Computational notebook: a 65-residue minibinder against a DUF2237 domain-containing protein from Acinetobacter

The target is a DUF2237 domain-containing protein from Acinetobacter, and the chain modelled may be one domain of it.
Target sequence: MSIHPDPNINRLNVLGEPLSSCCFDPITGYFRNGFCHTATTDLGQHTVCAQMTSEFLNYSQKVGNDLITPFPEAGFPGLKPGDFWCICVTRWVDAYQDGYAPPIKIQACHQAALSYVPLDVLMDYAV
Starting binder sequence: QKSFSYRLLEAFLKQQSDFSEKEIEIILKEYEKNPKFARRANMYLEVNMHKPSELIEFLKKKVFQ

In silico complex, binder last:
Amino acid sequence: MSIHPDPNINRLNVLGEPLSSCCFDPITGYFRNGFCHTATTDLGQHTVCAQMTSEFLNYSQKVGNDLITPFPEAGFPGLKPGDFWCICVTRWVDAYQDGYAPPIKIQACHQAALSYVPLDVLMDYAV
Amino acid sequence: QKSFSYRLLEAFLKQQSDFSEKEIEIILKEYEKNPKFARRANMYLEVNMHKPSELIEFLKKKVFQ
């Protein structure tokens, strides 16, 4: 689908509760508002609030998702272990399949993530 | 066979009115053959999609200028 009608996208987390904030320092989210909110324009589906580990950051860089290098022009500071960031759900799923999935803040993961990964899988990584 | 980032770029390009089908093909071929271009495009796609005009200008400048 090259154009997606814009249904009202809810602001519920994967538990069906109001979406909690992910992180304000570094300020994250597709909209850079600290929440893993999404929209039809969010082609990457930045719906998983992940806590960075060294292992995940190095894995991500290796597979073409460089989360370490600062990109100041885009307001991206580069991430360190311990930082929370709203990442693409497909990137989390790939990491899970490869044995590198980071922990997640389950209350801050947008319900849309469930189209890509079962809740019970996400719950195993909740911190 | 195509990487997640390739598919994301393709979806982005098809969503924009700025590029013809031929121009999309040219951009995707450049993405596949030029690792430096691909790495920069990936950074826009993965971390800066909320400002699509910046990626569009990058693509125009690097591929068609």

The site on the target combines two strands (W85, C86, C88), the start of a helix (T90, R91) and several loops, among them G29 to R32, L43 to H46, G64 to T69, and F71 to F76. It is largely hydrophobic and aromatic, with charge at R91, R32 and D66. The binder meets it with helix 1, helix 3 and the loop after helix 3. In the starting design, F4 on helix 1 lies against target C88, T90 and R91, while L8, F12 and Q15 line up along target L43. On helix 3, E46 forms a salt bridge with target R91, V47 reaches target F76, and N48 sits by target A74.

The structures and the effects below are all computed, not measured: likely, but unverified. Each variant carries one mutation and is compared with the parent, the best design so far; it replaces the parent only if it is predicted to be better.

The first variant is L8Q. In the parent, L8 on helix 1 rests on target L43, a contact between two aliphatic side chains. The mutation is predicted to weaken binding strongly, and the parent stays. The model gives no reliable placement for Q8, so its contacts can't be read. A likely reason is that a polar amide is a poor partner for leucine.

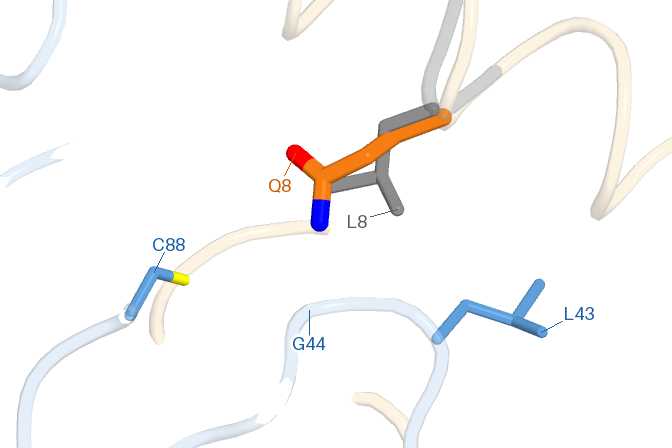
Close-up of L8Q, with the old side chain in gray, the new one in orange and target residues L43, G44 and C88 in blue. These views use one predicted model apiece and draw its polar contacts as dashes; the text counts only contacts that most of the models share.

L8W tests the same position, where L8 touches target L43, with a large aromatic side chain. This variant is predicted to bind worse than the parent, which is kept. Again the model doesn't settle on a trustworthy pose. Tryptophan is hydrophobic enough, so its bulk may be the problem.

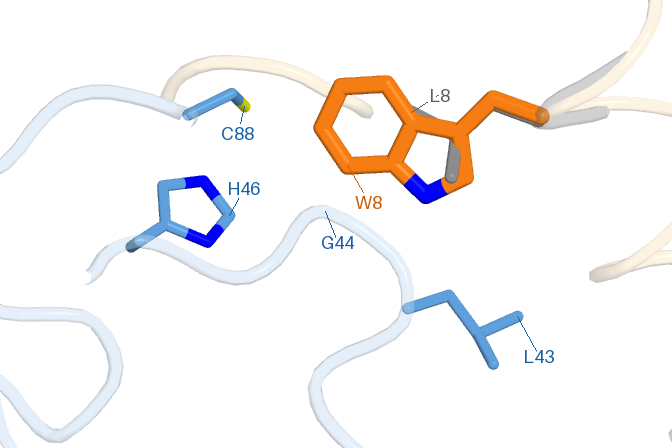
Close-up of L8W with target residues L43, G44, H46 and C88.

E46Q moves to the middle of helix 3. There E46 forms a salt bridge with target R91, packs against target N65, and bonds through its own backbone to target H46. Glutamine has nearly the same size but no charge. Predicted affinity decreases, and the parent is unchanged. The new contacts are not confidently modelled, but losing the negative charge opposite R91 probably matters.

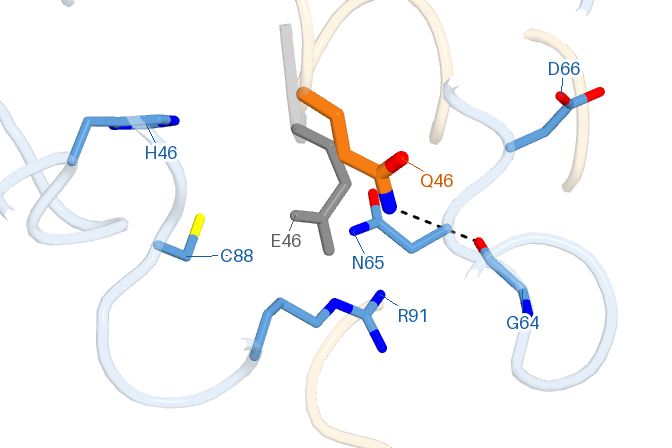
Close-up of E46Q with target residues H46, G64, N65, D66, C88 and R91.

L8Y returns to helix 1 and replaces the leucine on target L43 with tyrosine. It is predicted to leave binding about the same, so the parent stays. Y8 keeps the contact with target L43 and adds one with G44. Its aromatic ring probably makes up for the lost leucine, despite the polar hydroxyl.

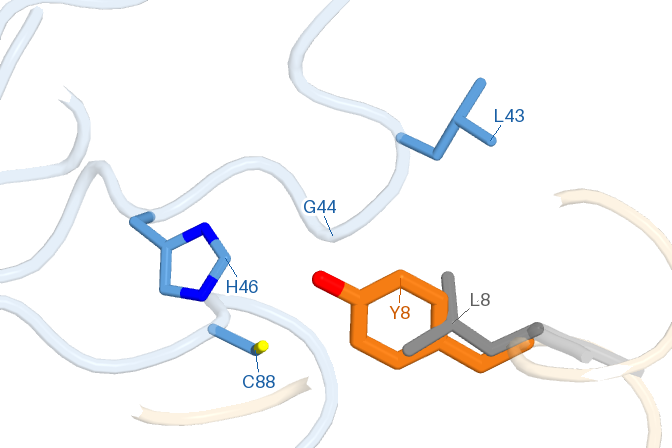
Close-up of L8Y with target residues L43, G44, H46 and C88.

V47G strips the side chain from a helix 3 residue. V47 packs against target F76, and its backbone hydrogen-bonds to target R32. The variant is predicted to destabilize the complex, and is not carried forward. No dependable pose is found for G47. Glycine has no side chain to offer F76, which likely accounts for at least part of the loss.

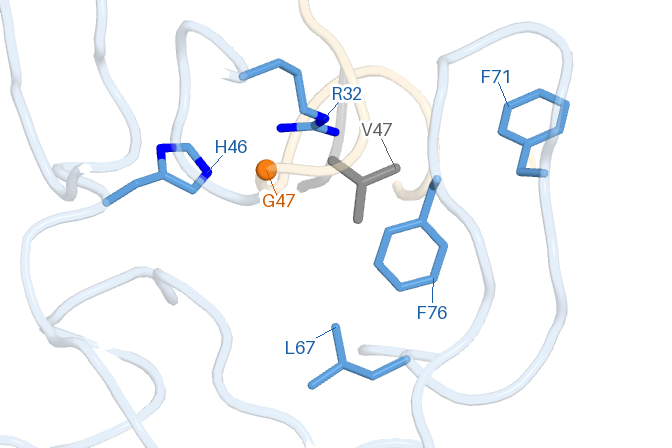
Close-up of V47G with target residues R32, H46, L67, F71 and F76.

Q15R puts a positive charge near the end of helix 1, where Q15 lies against target L43. No clear change in binding is predicted, and the parent remains. R15 makes the same contact with L43, perhaps because both side chains are long enough to lie along it.

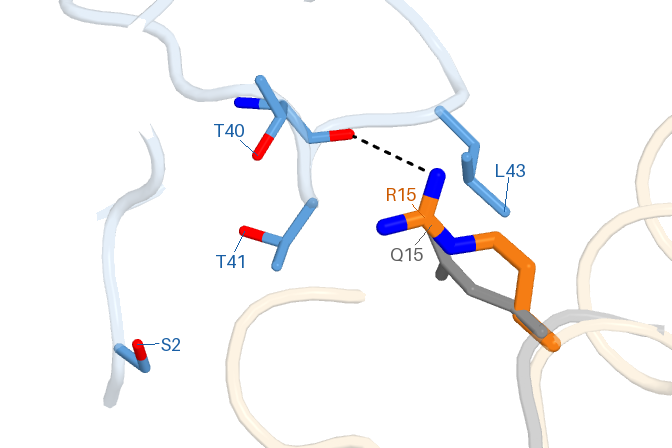
Close-up of Q15R with target residues S2, T40, T41 and L43.

N48L swaps a polar residue for a hydrophobic one near the end of helix 3, where N48 touches target A74. The mutation is predicted to improve binding, and N48L becomes part of the parent. L48 keeps A74 and adds target F71. Elsewhere, E46 gains contact with target C88, while M43 gives up T69. A hydrophobic side chain probably suits alanine and phenylalanine better than an amide does.

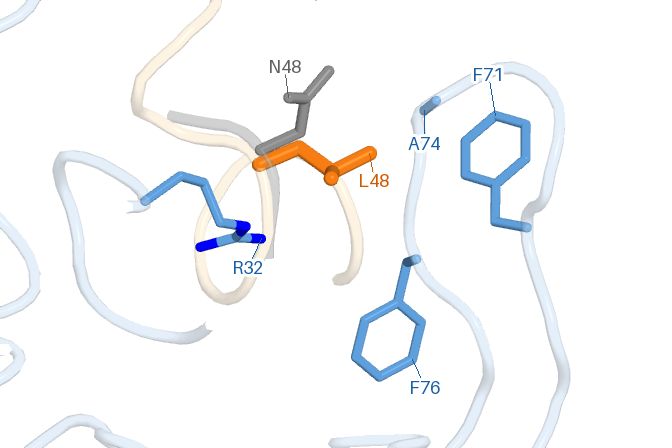
Close-up of N48L with target residues R32, F71, A74 and F76.

E46H revisits the salt bridge to target R91. In the new parent, E46 also packs on target N65 and C88 and keeps its backbone bond to H46. Histidine is predicted to impair binding severely, and the parent stands. The modelled pose is too uncertain to list contacts. Histidine can't supply the negative charge that R91 pairs with, which fits the result.

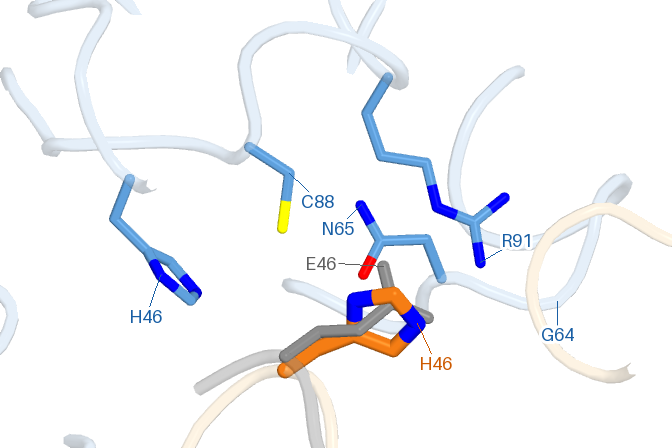
Close-up of E46H with target residues H46, G64, N65, C88 and R91.

V47I enlarges the side chain facing target F76 by one carbon. The old valine packs there while its backbone bonds to target R32. The variant is predicted to bind better, and I47 joins the parent. It keeps both interactions and adds target L67, though M43 loses F76 and M49 loses L43. The extra hydrophobic surface is the likely gain.

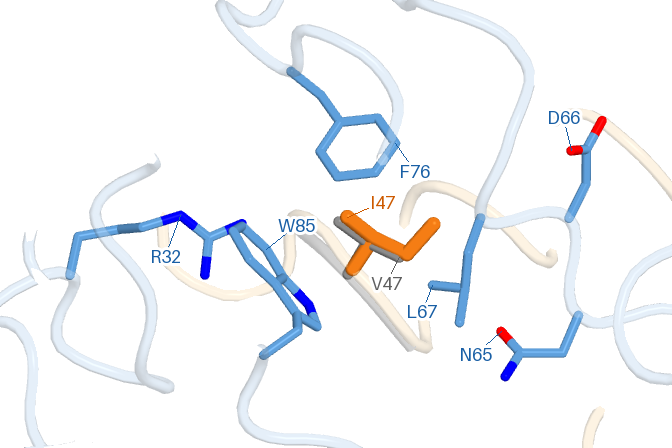
Close-up of V47I with target residues R32, N65, D66, L67, F76 and W85.

F4Y adds a single hydroxyl to the phenylalanine that lies on target C88, T90 and R91. Predicted affinity decreases greatly, so F4 is retained. The model offers no firm pose for Y4. The ring is still there, which suggests that the added polar group is poorly tolerated.

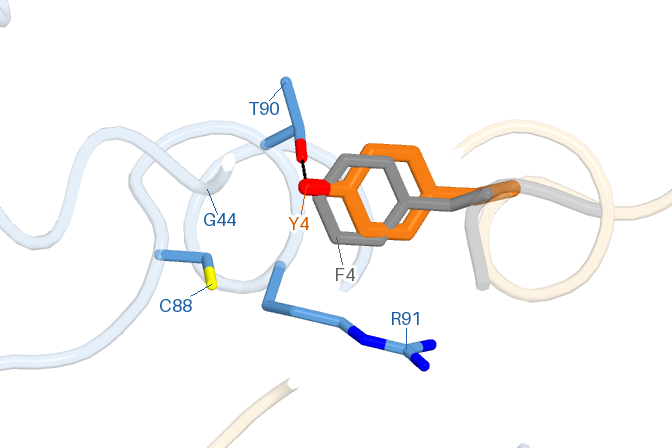
Close-up of F4Y with target residues G44, C88, T90 and R91.

R39K keeps the positive charge at a helix 3 position where R39 only just reaches target D66. The variant is predicted to weaken binding, and the parent is kept. Yet K39 is modelled in a salt bridge with D66, seemingly a gain. The contacts don't explain this result.

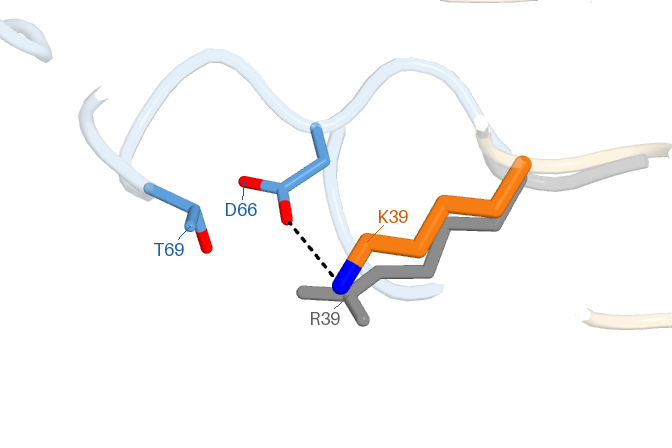
Close-up of R39K with target residues D66 and T69.

E46F places an aromatic ring where E46 pairs with target R91 and packs on N65 and C88. It is predicted to destabilize the complex strongly, and the parent does not change. The placement of F46 is unreliable. Phenylalanine could in principle suit C88, but it has no charge to offer R91.

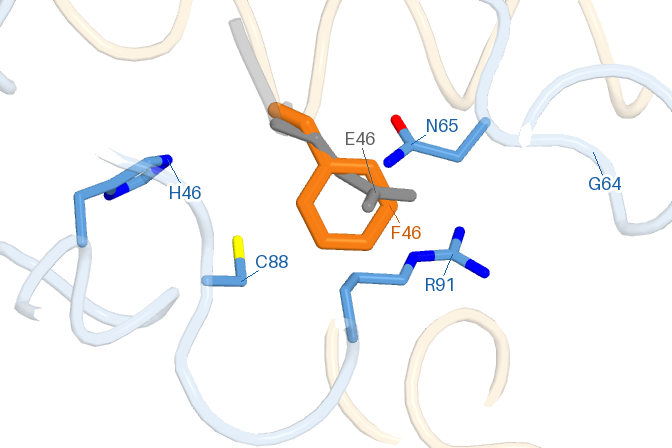
Close-up of E46F with target residues H46, G64, N65, C88 and R91.

N42Y acts on helix 3, where the side chain of N42 hydrogen-bonds to the backbone of target G64. The much larger tyrosine is predicted to bind far worse, leaving the parent in place. Y42 packs on target N65 and bonds to the backbone of D66, but the bond to G64 is gone and E46 loses N65. R39 and M43 pick up contacts with target T69 and F76. Tyrosine's size may disturb a snug spot, though the contact changes are mixed.

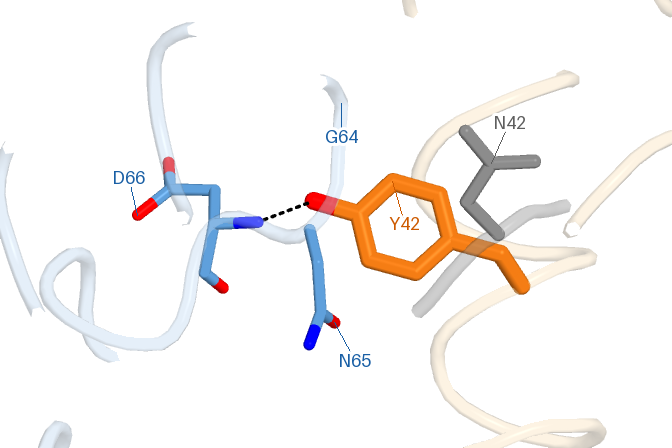
Close-up of N42Y with target residues G64, N65 and D66.

H50N changes the loop after helix 3, where H50 packs on target R32. The variant is predicted to strengthen binding, and N50 enters the parent. Its side chain hydrogen-bonds to target Y30 and to the backbone of S2, and it packs on M1 and Y30. L48 gains a backbone bond to R32, and M49 reaches G29 and H46, while Y44 loses F71 and E46 loses N65. A small amide that can both give and accept hydrogen bonds seems to suit this polar corner.

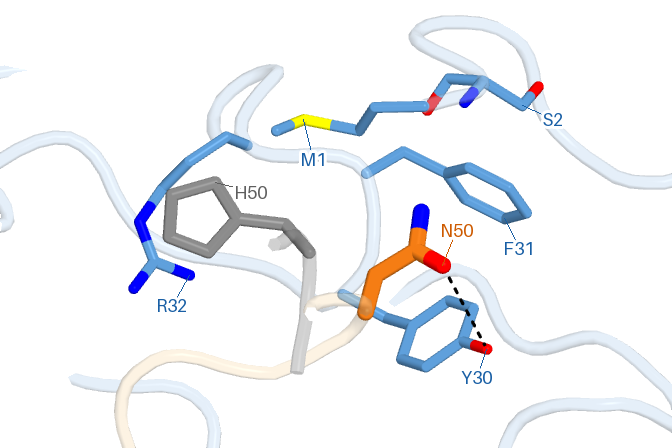
Close-up of H50N with target residues M1, S2, Y30, F31 and R32.

F4I replaces the aromatic ring on target C88, T90 and R91 with a branched aliphatic chain. It is predicted to impair binding severely, so F4 stays. I4 still touches T90 and R91 but no longer C88, and a new hydrogen bond from S5 to R91 doesn't compensate. Isoleucine is hydrophobic too, so the loss probably reflects the missing ring.

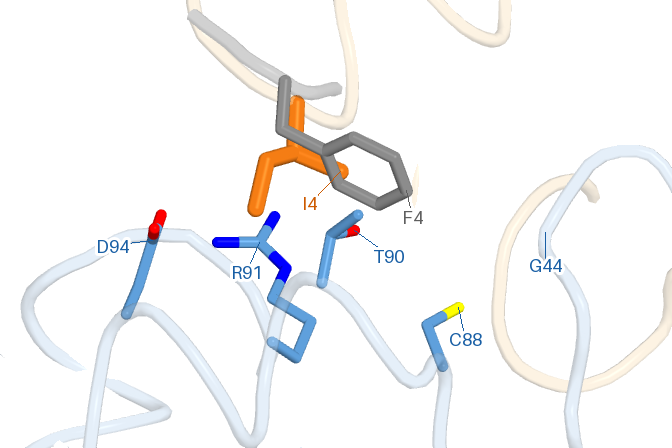
Close-up of F4I with target residues G44, C88, T90, R91 and D94.

M49P puts a rigid residue in the loop, where M49 packs on target G29, Y30, H46 and W85. Binding is predicted to be about equal, and the parent is retained. P49 holds on to Y30 and H46 only. The L48 backbone bond to R32 and the N50 contacts with Y30 disappear, while Y44 gains F71 and K51 gains A74. These gains and losses may roughly cancel.

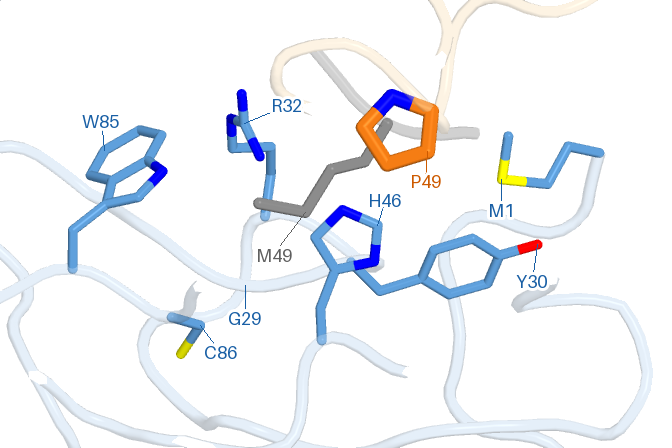
Close-up of M49P with target residues M1, G29, Y30, R32, H46, W85 and C86.

K51E reverses the charge at a loop position where K51 has no steady contact with the target. Predicted affinity falls sharply, and the parent keeps its lysine. E51 makes no steady contact either, but two neighboring hydrogen bonds are lost: L48 to target R32 and N50 to target Y30. The charge reversal may disturb the loop, though the contacts alone don't establish that.

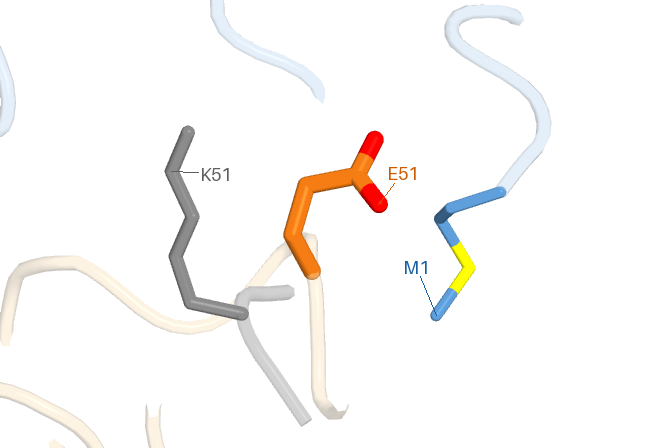
Close-up of K51E with target residue M1.

Q16L puts a hydrophobic side chain just past helix 1, at a position that has no steady contact with the target. The variant is predicted to bind much worse, and the parent is unchanged. L16 touches nothing on the target. S5, Y44 and E46 gain contacts, while L48 loses its bond to R32 and M49 loses G29 and H46. These mixed shifts don't account for so large an effect.

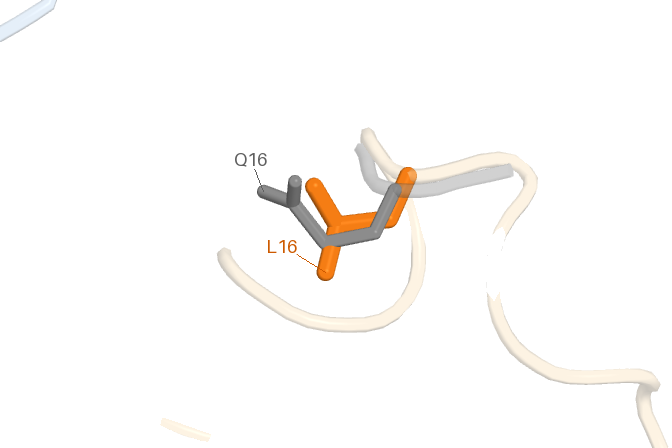
Close-up of Q16L, where no target residue is close enough to be drawn.

The best design overall carries N48L + V47I + H50N, and is predicted to bind far better than the starting design.
Final binder sequence: QKSFSYRLLEAFLKQQSDFSEKEIEIILKEYEKNPKFARRANMYLEILMNKPSELIEFLKKKVFQ

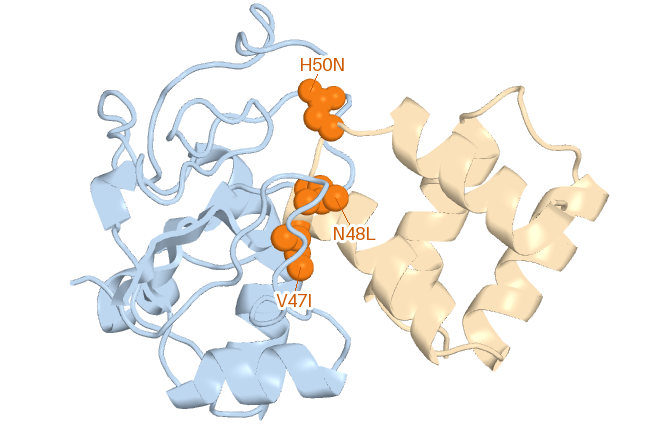
The whole final complex, with the target in pale blue, the binder in pale orange and the side chains that differ from the start as orange spheres.

For this target, the predictions favor a hydrophobic helix 1 and a helix 3 that mixes one key charge with aliphatic packing. Position 4 calls for phenylalanine against target C88, T90 and R91; neither an added hydroxyl nor an aliphatic replacement holds up. Position 8 needs a hydrophobic or aromatic side chain of moderate size on target L43: leucine and tyrosine are level, tryptophan is worse, and glutamine much worse. Position 15 is tolerant, with glutamine and arginine equivalent.

On helix 3, position 46 should stay glutamate, facing target R91; neutral glutamine, histidine and phenylalanine all lose. Position 47 favors more aliphatic bulk near target F76 and L67, with isoleucine ahead of valine and glycine worse than valine. Position 48 favors leucine over asparagine beside F71 and A74. Position 42 favors a small side chain that can bond to the backbone of G64, rather than tyrosine. In the loop, asparagine at 50 suits target Y30 and S2 better than histidine, while position 49 accepts methionine or proline.

What to avoid is removing the charge facing R91, putting polar groups where F4 and L8 pack, and assuming that a new contact means a gain: R39K forms a salt bridge and is still predicted to be worse. Positions without steady contacts also deserve care, since K51E and Q16L are both predicted to be very costly, for reasons the contacts leave open.